# Designing an antibody Fv against a DUF3343 domain-containing protein

The target was a DUF3343 domain-containing protein from unclassified Bacillota.

Target (residues written without a prefix): MERYLLVARSITHAQQMMKVLDRAGIRTRVLRASAELTGRGCGYTLEVAERNYAAAIRRLQDAQVEPVKIVRR

Starting Fv (heavy chain H:, light chain L:, each numbered sequentially): VH: EVQLVESGGGLVQPGGSLRLSCATSGFTFDDFPMSWVRQPPGKALEWLGFIEDDDDDYTTEYSASVKGRFSISRDNSQSILYLQMNTLRAEDSATYYCARGFYEGGGFLYWGQGTSVTVSS VL: DIVMTQSPSSLAVSAGEKVTMSCKSSQSLLDSDIQINLLAWYQQKPGQSPKLLIYWASIRNSGVPDRFTGSGSGTDFTLTINGVQAEDLAVYYCKQDLNGYTFGGGTKLELK

Backbone model:
């Protein structure tokens, strides 16, 4: 079962993405991102299921609150 | 628009049973855990339990106050959440709410209007 | 189980006053994996369903006025209303989201 991690710039950016996706009825889970994942200090990601990924990205693009990096798992 | 509507409340005798329903719309029901919360007249809110989404195999968790007497189930094809209440007692008299979380099951952002249950002889 | 204790049980204030109310948990609510305090605040007006005010201890839900501020960490949390208005008359509940869910006993806010 594949998951996508939407890497946020900050906790505020993660909250903004979370609000957009909740309004669209898309479930997310907040995870702390490792330094390896972000390429810097610890940060935050939103996990979305593969089935919701395309819709999630479209909604975030429309709201101009796009993730800084996307990691597939 | 997310909507939650409880139904099935009423008057029931001690020792009786009752099943409550929560009709949902406006979100992908299968993807979300759901909770039941009650409130006796003039008293505090009490979380009763939840049922997980499909990805977590619909596992349930209950508060100690109702474990063994109440069970939570869901019909994902109809987007309906259920609360089966057995062996009812006077102290189970309350308004019953269904609620959907915002993050990791918590932060109950959406609530129904509630349905009233009165357990009285 | 995590016990949630709210104080005071009720208080009366005049419009425009600053109000603070306390919520204490028997265990730290800091989620070690995400480093977030999993504490929410709810407002319940008479005859209405509860409404989410604050999540993650300090984040206002969309549409919640700036006069509402959540603060605290670990086991000690505070809800502050800066300049109470008549529409704020309600019972306020905190809830822990770390291990199951537990509401506090509530704080009733009344207008003098």
């Amino acid at each position: 079962m594949e998951r996508y991690l939407l890497v946020a710039r900050s906790i505020t950016h993660a909250q903004q993405m979370m609000k957009v996706l909740d309004r669209a009825g898309i479930r997310t889970r907040v995870l702390r991102a490792s330094a390896e994942l972000t390429g810097r200090g610890c940060g935050y990601t939103l996990e979305v299921a593969e089935r919701n990924y395309a819709a999630a990205i479209r909604r975030l693009q429309d709201a101009q609150v796009e993730p800084v990096k996307i990691v597939r798992r | 628009e997310v909507q939650l509507v409880e139904s099935g409340g009423g008057l029931v005798q001690p020792g009786g049973s009752l099943r409550l329903s929560c009709a949902t719309s406006g979100f992908t029901f299968d993807d979300f855990p759901m909770s039941w919360v009650r409130q006796p007249p003039g008293k505090a809110l009490e979380w009763l339990g939840f049922i997980e989404d499909d990805d977590d195999d619909y596992t349930t968790e209950y508060s100690a106050s109702v474990k063994g007497r109440f069970s939570i189930s869901r019909d994902n094809s109809q987007s309906i959440l259920y609360l089966q209440m057995n062996t009812l007692r006077a102290e189970d008299s309350a308004t019953y709410y269904c609620a959907r979380g915002f993050y990791e099951g918590g932060g109950f952002l959406y609530w129904g209007q509630g349905t009233s249950v009165t357990v009285s002889s | 189980d995590i016990v949630m204790t709210q104080s005071p049980s009720s208080l009366a204030v005049s419009a425009g006053e600053k109000v603070t109310m306390s919520c204490k948990s028997s265990q730290s609510l800091l989620d070690s994996d995400i480093q977030i305090n999993l504490l929410a605040w709810y407002q319940q007006k008479p005859g209405q369903s509860p409404k989410l005010l604050i999540y993650w201890a300090s984040i206002r839900n969309s549409g919640v006025p700036d006069r509402f501020t959540g603060s605290g960490s670990g086991t000690d949390f505070t809800l502050t209303i800066n300049g109470v208005q008549a529409e704020d008359l309600a019972v306020y509940y905190c809830k822990q989201d770390l291990n199951g869910y537990t509401f506090g006993g509530g704080t009733k806010l009344e207008l003098k």

All structures and binding effects described here were computed, and none was measured.

## The Asp22 helix and the interface rim

The first candidate made two CDR-H3 replacements, H:Phe102→Asn and H:Tyr110→Phe. The phenylalanine had rested against Met18 and Asp22, and the tyrosine had hydrogen-bonded to Asp22. The variant's predicted grip was far looser than that of the starting design, which remained the reference. No reliable pose emerged; losing both a nonpolar surface and a hydroxyl may have unseated the loop.

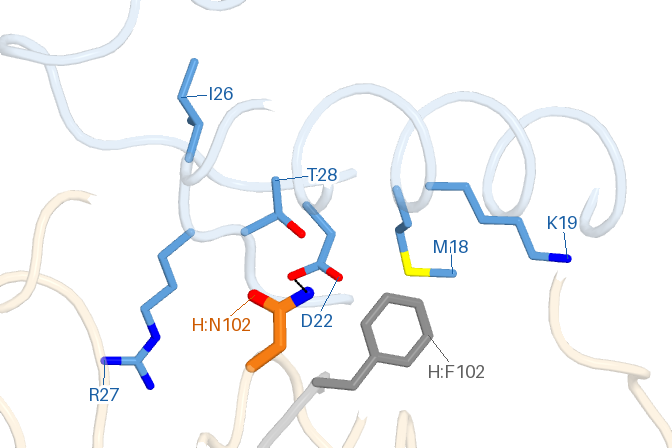
H:Phe102→Asn near Met18, Lys19 and Asp22, with the old side chain gray, the new one orange and target residues blue. Each close-up shows one of several predicted models, with close polar atoms joined by dashes; the discussion ignores those that don't recur across predictions.

Binding was next evaluated for H:Phe27→Leu, L:Asp33→Leu and L:Ser62→Arg, at positions that had only grazed Gly25, Arg32 and Lys19, respectively. The set hurt predicted binding badly and left the pose uncertain. Such light contacts explained little, though the added positive charge may have suited this basic target poorly.

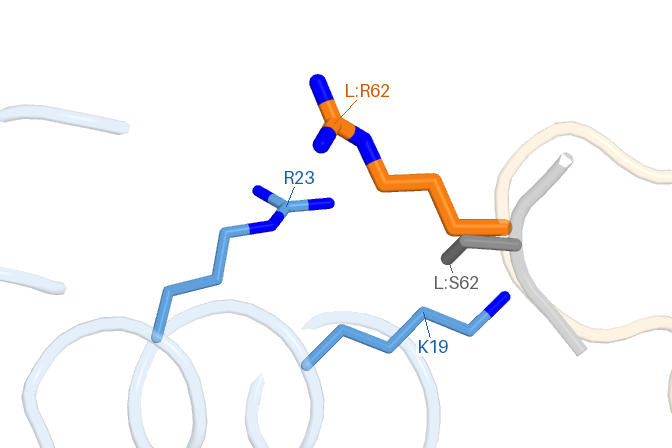
L:Ser62→Arg near Lys19 and Arg23.

Another candidate combined H:Tyr110→Lys, at the hydrogen bond to Asp22, with L:Asp33→Trp near Arg32 and L:Ile59→Leu against Gln15. Carrying these, the binder was predicted to bind far worse than the reference. Without a trustworthy pose, there was no telling whether lysine could pair with Asp22.

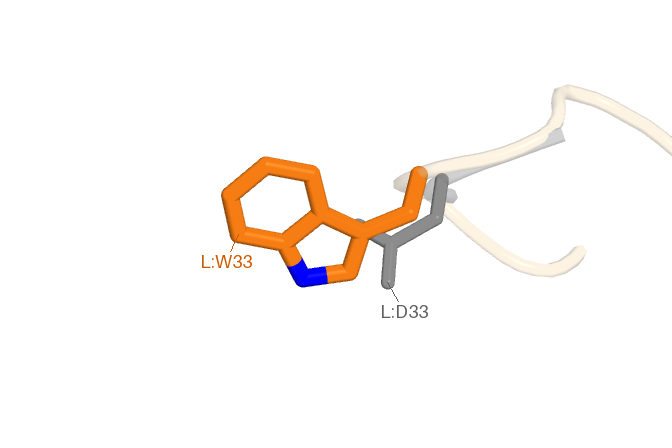
L:Asp33→Trp, with no target residue close enough to be drawn.

H:Tyr103→Trp changed a residue that brushed Met18, while L:Trp56→Ile changed a CDR-L2 ring lying across Ile11, Gln15, Met18 and Val30. For predicted binding, the pair was very harmful, and the complex could not be placed with confidence. Isoleucine was plausibly too small to cover that patch, although the larger H:Trp103 may also have interfered.

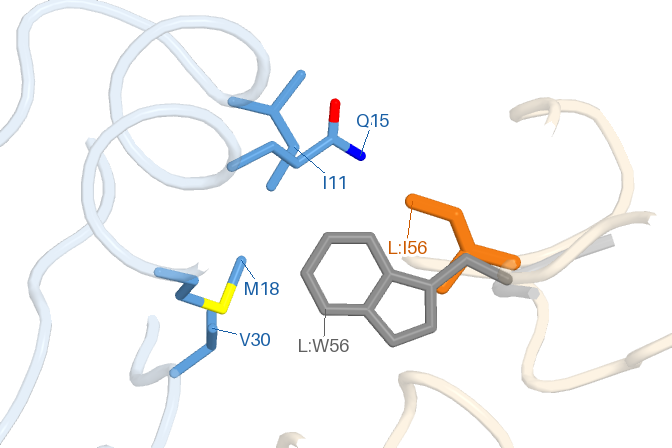
L:Trp56→Ile among Ile11, Gln15, Met18 and Val30.

H:Thr28→Asn, at the edge of Gly25, came with L:Asn61→Glu, at a position with no steady target contact. With both in place, predicted binding rose, and this became the reference. H:Asn28 only skimmed Gly25 and Asn52, but L:Glu61 formed a salt bridge with Lys19. That charge pair was the likelier cause, though it was not tested alone.

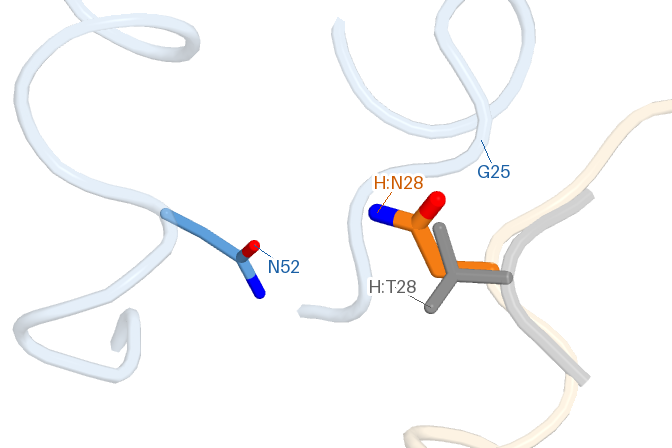
H:Thr28→Asn near Gly25 and Asn52.

## The basic patch around Arg27 and Arg51

H:Asp31→Asn and H:Asp55→Ile removed two acids. H:Asp31, in CDR-H1, had a salt bridge to Arg51, a hydrogen bond to Asn52 and a backbone hydrogen bond to Arg27. H:Asp55, in CDR-H2, had paired with Arg3 and Arg51. The variant's modelled grip was looser, and its pose unresolved. The clustered arginines probably needed the countercharge.

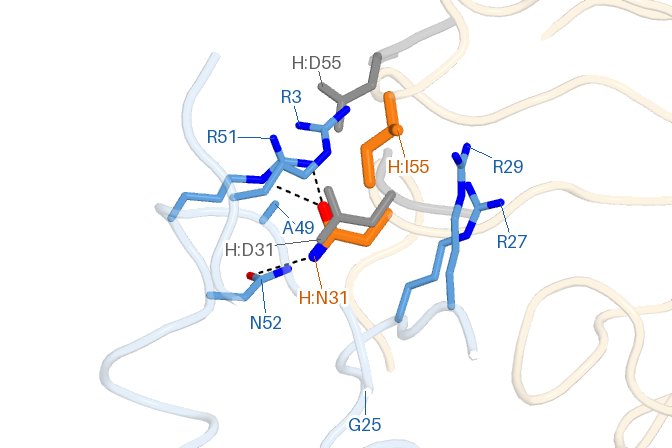
H:Asp31→Asn and H:Asp55→Ile near Arg3, Arg27, Arg51 and Asn52.

Binding was then evaluated for H:Asp31→Ser with H:Tyr110→Ile, which altered partners of Arg51 and Asp22. The combination hurt predicted binding. Serine hydrogen-bonded to Arg51 and Asn52 but offered no salt bridge, while isoleucine lost steady contact with the target. Either loss could have mattered.

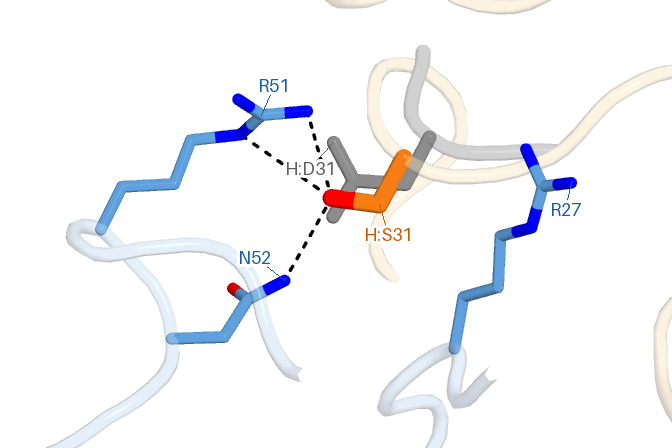
H:Asp31→Ser beside Arg27, Arg51 and Asn52.

H:Asp31→Ser was also tried with H:Asp56→Ala and L:Ser62→Phe, whose old residues then sat just within reach of Arg29 and Lys19. Carrying all three, the binder was expected to bind worse than the reference. No dependable pose was found, and again two acids had gone from beside the arginines.

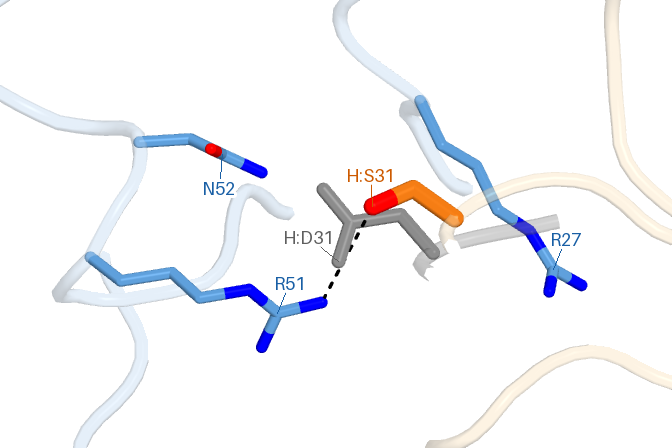
H:Asp31→Ser with Arg27, Arg51 and Asn52 around it.

The next candidate joined H:Asp56→Tyr, at the fringe of Arg29, with H:Phe102→Leu, against Met18, Lys19 and Asp22, and L:Ile59→Phe, against Gln15. For predicted binding, the set was highly beneficial, and it became the reference. H:Tyr56 hydrogen-bonded to Arg29, H:Leu102 kept the helix contacts, and L:Phe59 reached Ile11 as well as Gln15. Elsewhere, H:Glu52 paired with Arg27, H:Asp53 with Arg51, and L:Ile36 met Ile11. The Fv seemed to sit better as a whole, and no single replacement could be credited.

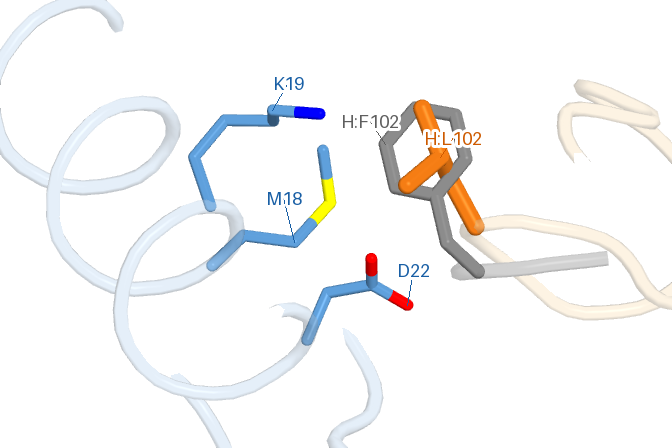
H:Phe102→Leu against Met18, Lys19 and Asp22.

## The Ile11, Leu31 and Arg27 surfaces

H:Asp31→Val, at the Arg51 salt bridge, was paired with L:Ile34→Leu, at a CDR-L1 residue that leaned on Leu31 and bonded to Tyr44 through its backbone. With these in place, predicted binding fell sharply. Leucine kept those contacts and added Val30, but valine only grazed Gly25, Arg27 and Arg51. CDR-H3 also lost packing on Lys19 and Asp22. The missing polar bonds of H:Asp31 were the likelier cause.

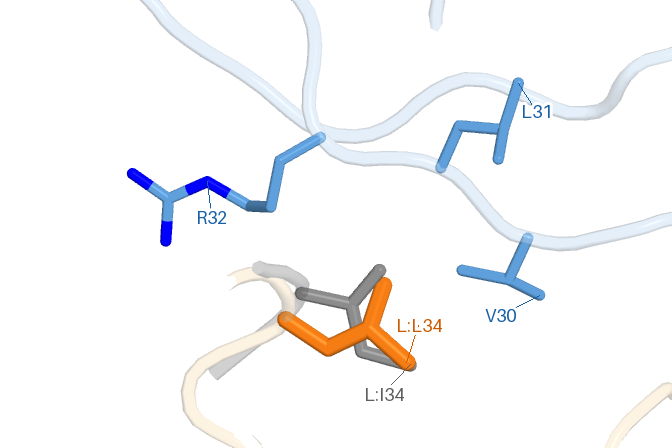
L:Ile34→Leu near Val30, Leu31 and Arg32.

H:Pro33→Asn, H:Arg100→Ser and L:Asp33→Ser replaced a proline resting on Arg27, an arginine paired with Asp22 and an aspartate skirting Arg32. The variant's computed grip was far looser, with no convincing pose. Losing the salt bridge, or the proline's packing and rigidity, could have been responsible.

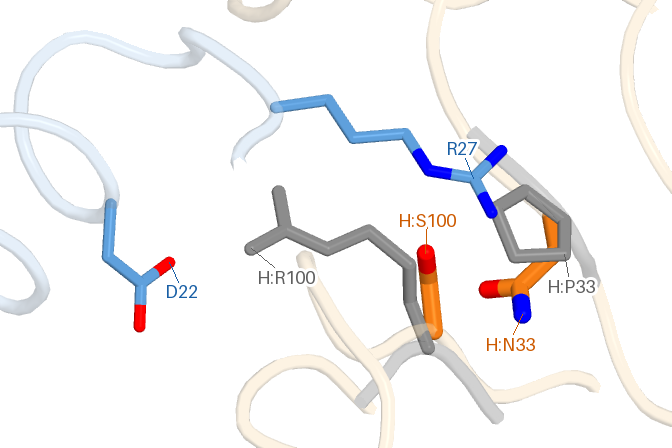
H:Pro33→Asn and H:Arg100→Ser near Arg27 and Asp22.

Binding was evaluated for L:Ile36→Phe and L:Phe59→Met, whose old residues shared Ile11 and touched Tyr44 and Gln15, respectively. The pair greatly hurt predicted binding. L:Phe36 kept its partners, but L:Met59 left Ile11 and scarcely reached Gln15. H:Asn28 gained a backbone bond to Gly25, while the H:Glu52–Arg27 and H:Asp53–Arg51 bridges and H:Leu102's contact with Met18 disappeared. Altered light-chain packing may have shifted the whole Fv.

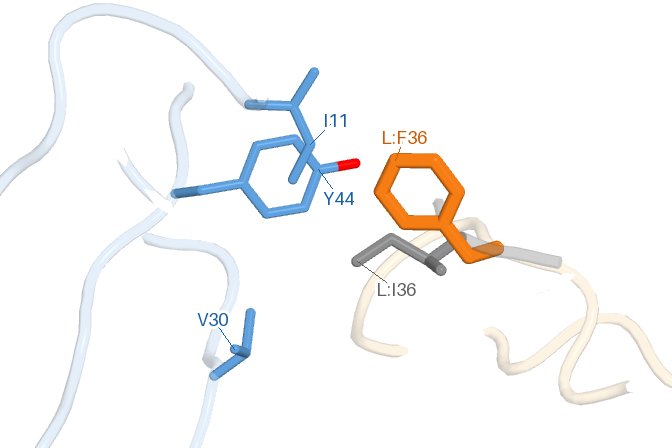
L:Ile36→Phe near Ile11, Val30 and Tyr44.

H:Glu52→Arg reversed a charge paired with Arg27, and L:Tyr55→Trp enlarged a framework residue that hydrogen-bonded to Gln15 and lay against Met18. Carrying both, the binder was predicted to bind far worse. H:Arg52 made no lasting contact, probably repelled by Arg27. Tryptophan extended its packing to Lys19 but lost the hydrogen bond. The H:Pro33–Arg27 and H:Asp53–Arg51 contacts also went.

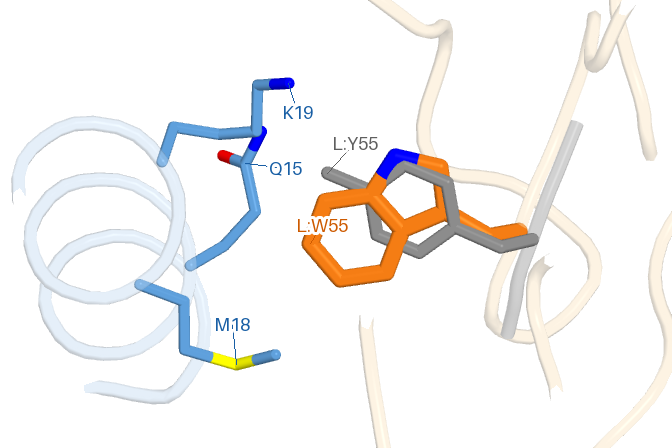
L:Tyr55→Trp against Gln15, Met18 and Lys19.

## The strand arginines and their neighbors

H:Asp53→Glu lengthened an acid bridging Arg27 and Arg51, and L:Asp33→Pro removed one at the margin of Arg32. For predicted binding, the pair was harmful. Both salt bridges survived, proline still grazed Arg32, and H:Asn28 gained the backbone bond to Gly25, so the contacts did not explain the decline.

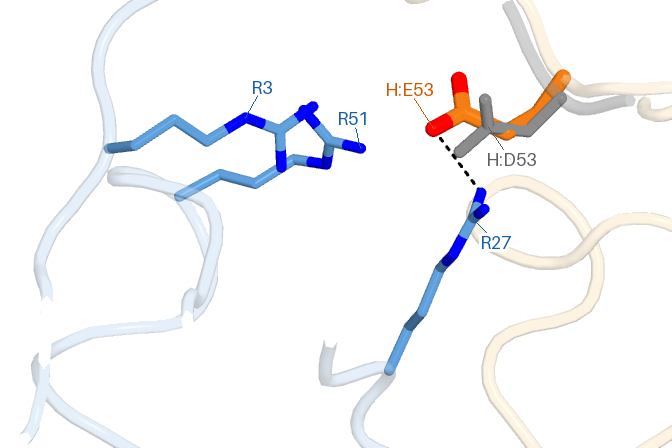
H:Asp53→Glu near Arg3, Arg27 and Arg51.

H:Asp31→Glu and L:Ile34→Met revisited the residues facing Arg51 and Leu31. With these in place, modelled binding fell. Both kept their contacts and added packing, glutamate on Arg51 and methionine on Val30 and Tyr44. However, the H:Glu52–Arg27, H:Asp53–Arg51 and L:Ile36–Tyr44 contacts were lost, suggesting that the longer side chains displaced their neighbors.

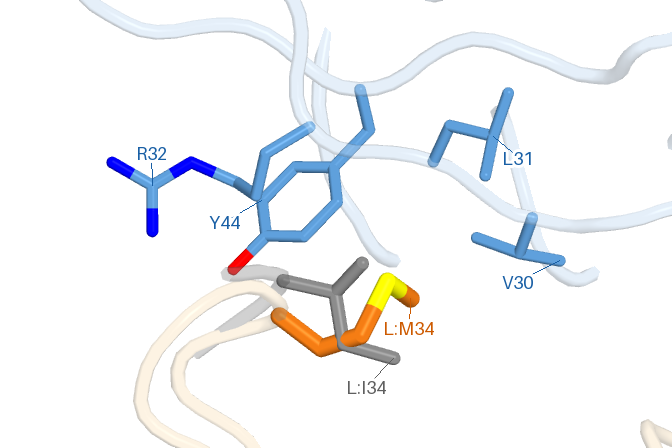
L:Ile34→Met near Val30, Leu31, Arg32 and Tyr44.

H:Glu52→Asn and H:Tyr56→Phe removed the groups bonded to Arg27 and Arg29, while H:Leu109→Ile altered a marginal neighbor of Lys19 and Asp22. The variant's predicted grip was looser. Isoleucine stayed marginal, and neither CDR-H2 residue held contact, which suggested that the carboxylate, the hydroxyl or both had been useful. The H:Asp53–Arg51 bridge and H:Tyr110's packing on Asp22 also lapsed.

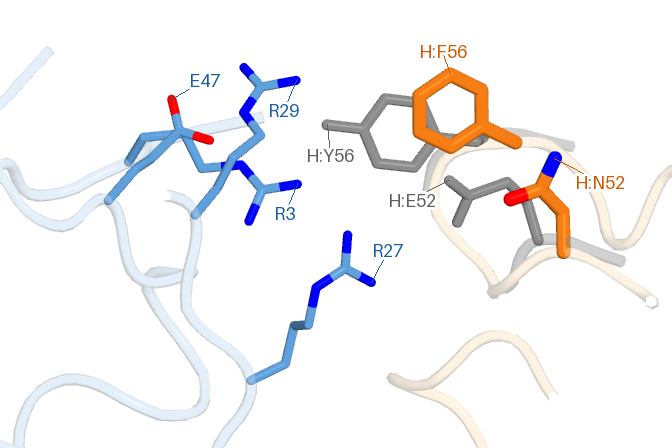
H:Tyr56→Phe and H:Glu52→Asn near Arg3, Arg27, Arg29 and Glu47.

Binding was evaluated for H:Asp53→Ser and H:Glu104→Asp. The former acid had bridged Arg27 and Arg51, and the latter, in CDR-H3, Arg27 and Arg29. The pair helped predicted binding and was carried forward. Serine only brushed Arg27, whereas H:Asp104 kept both bridges and packed against Arg29. H:Asn28 again bonded to the Gly25 backbone. The shorter acid may have fitted more closely, or losing H:Asp53 may have eased repulsion among neighboring carboxylates.

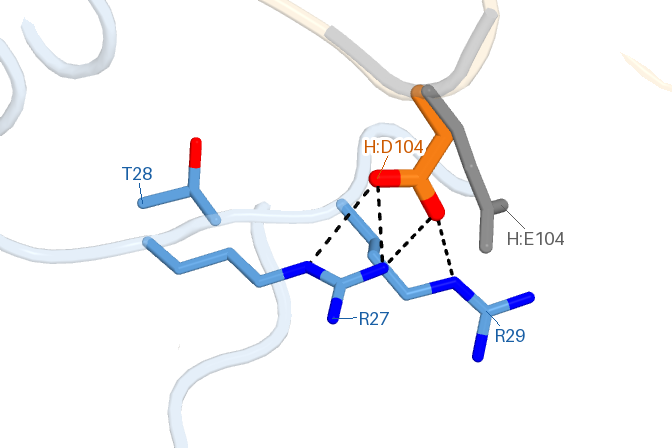
H:Glu104→Asp beside Arg27, Thr28 and Arg29.

## The assembled complex

That candidate was the best overall, with a confidently modelled interface and far better predicted binding than the start. It carried H:Thr28→Asn, H:Asp53→Ser, H:Asp56→Tyr, H:Phe102→Leu, H:Glu104→Asp, L:Ile59→Phe and L:Asn61→Glu.

Final Fv: VH: EVQLVESGGGLVQPGGSLRLSCATSGFNFDDFPMSWVRQPPGKALEWLGFIESDDYDYTTEYSASVKGRFSISRDNSQSILYLQMNTLRAEDSATYYCARGLYDGGGFLYWGQGTSVTVSS VL: DIVMTQSPSSLAVSAGEKVTMSCKSSQSLLDSDIQINLLAWYQQKPGQSPKLLIYWASFRESGVPDRFTGSGSGTDFTLTINGVQAEDLAVYYCKQDLNGYTFGGGTKLELK

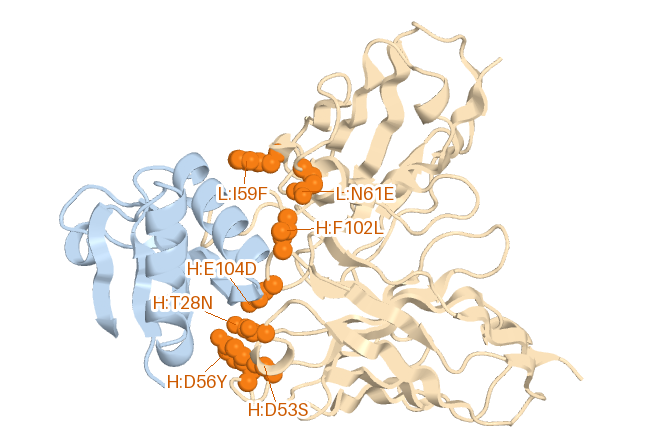
The final complex, with the target pale blue, the binder pale orange and the side chains that differ from the start as orange spheres.

## What the target wants

The predictions favored well-placed acids against the basic patch: H:Asp31 and H:Asp55 at Arg51, the latter also at Arg3, H:Glu52 at Arg27, and H:Asp104 between Arg27 and Arg29. Not every acid was needed, since the best design had serine at H:53 and a hydrogen-bonding tyrosine at H:56.

On the helix, they favored H:Arg100 and H:Tyr110 as polar partners for Asp22, nonpolar packing at H:102, and L:Glu61 opposite Lys19. The Ile11, Gln15 and Met18 surface suited the rings of L:Tyr55, L:Trp56 and L:Phe59, with isoleucines at L:34 and L:36 toward Leu31 and Tyr44.

They disfavored candidates that replaced H:Asp31 or H:Tyr110, shrank L:Trp56, or put positive charge against Arg27. Every candidate that replaced L:Asp33 also fared worse, despite its slight contact. Extra packing was no guarantee of better predicted binding when polar contacts were lost elsewhere. Because replacements always came in groups, each of these preferences remained an inference.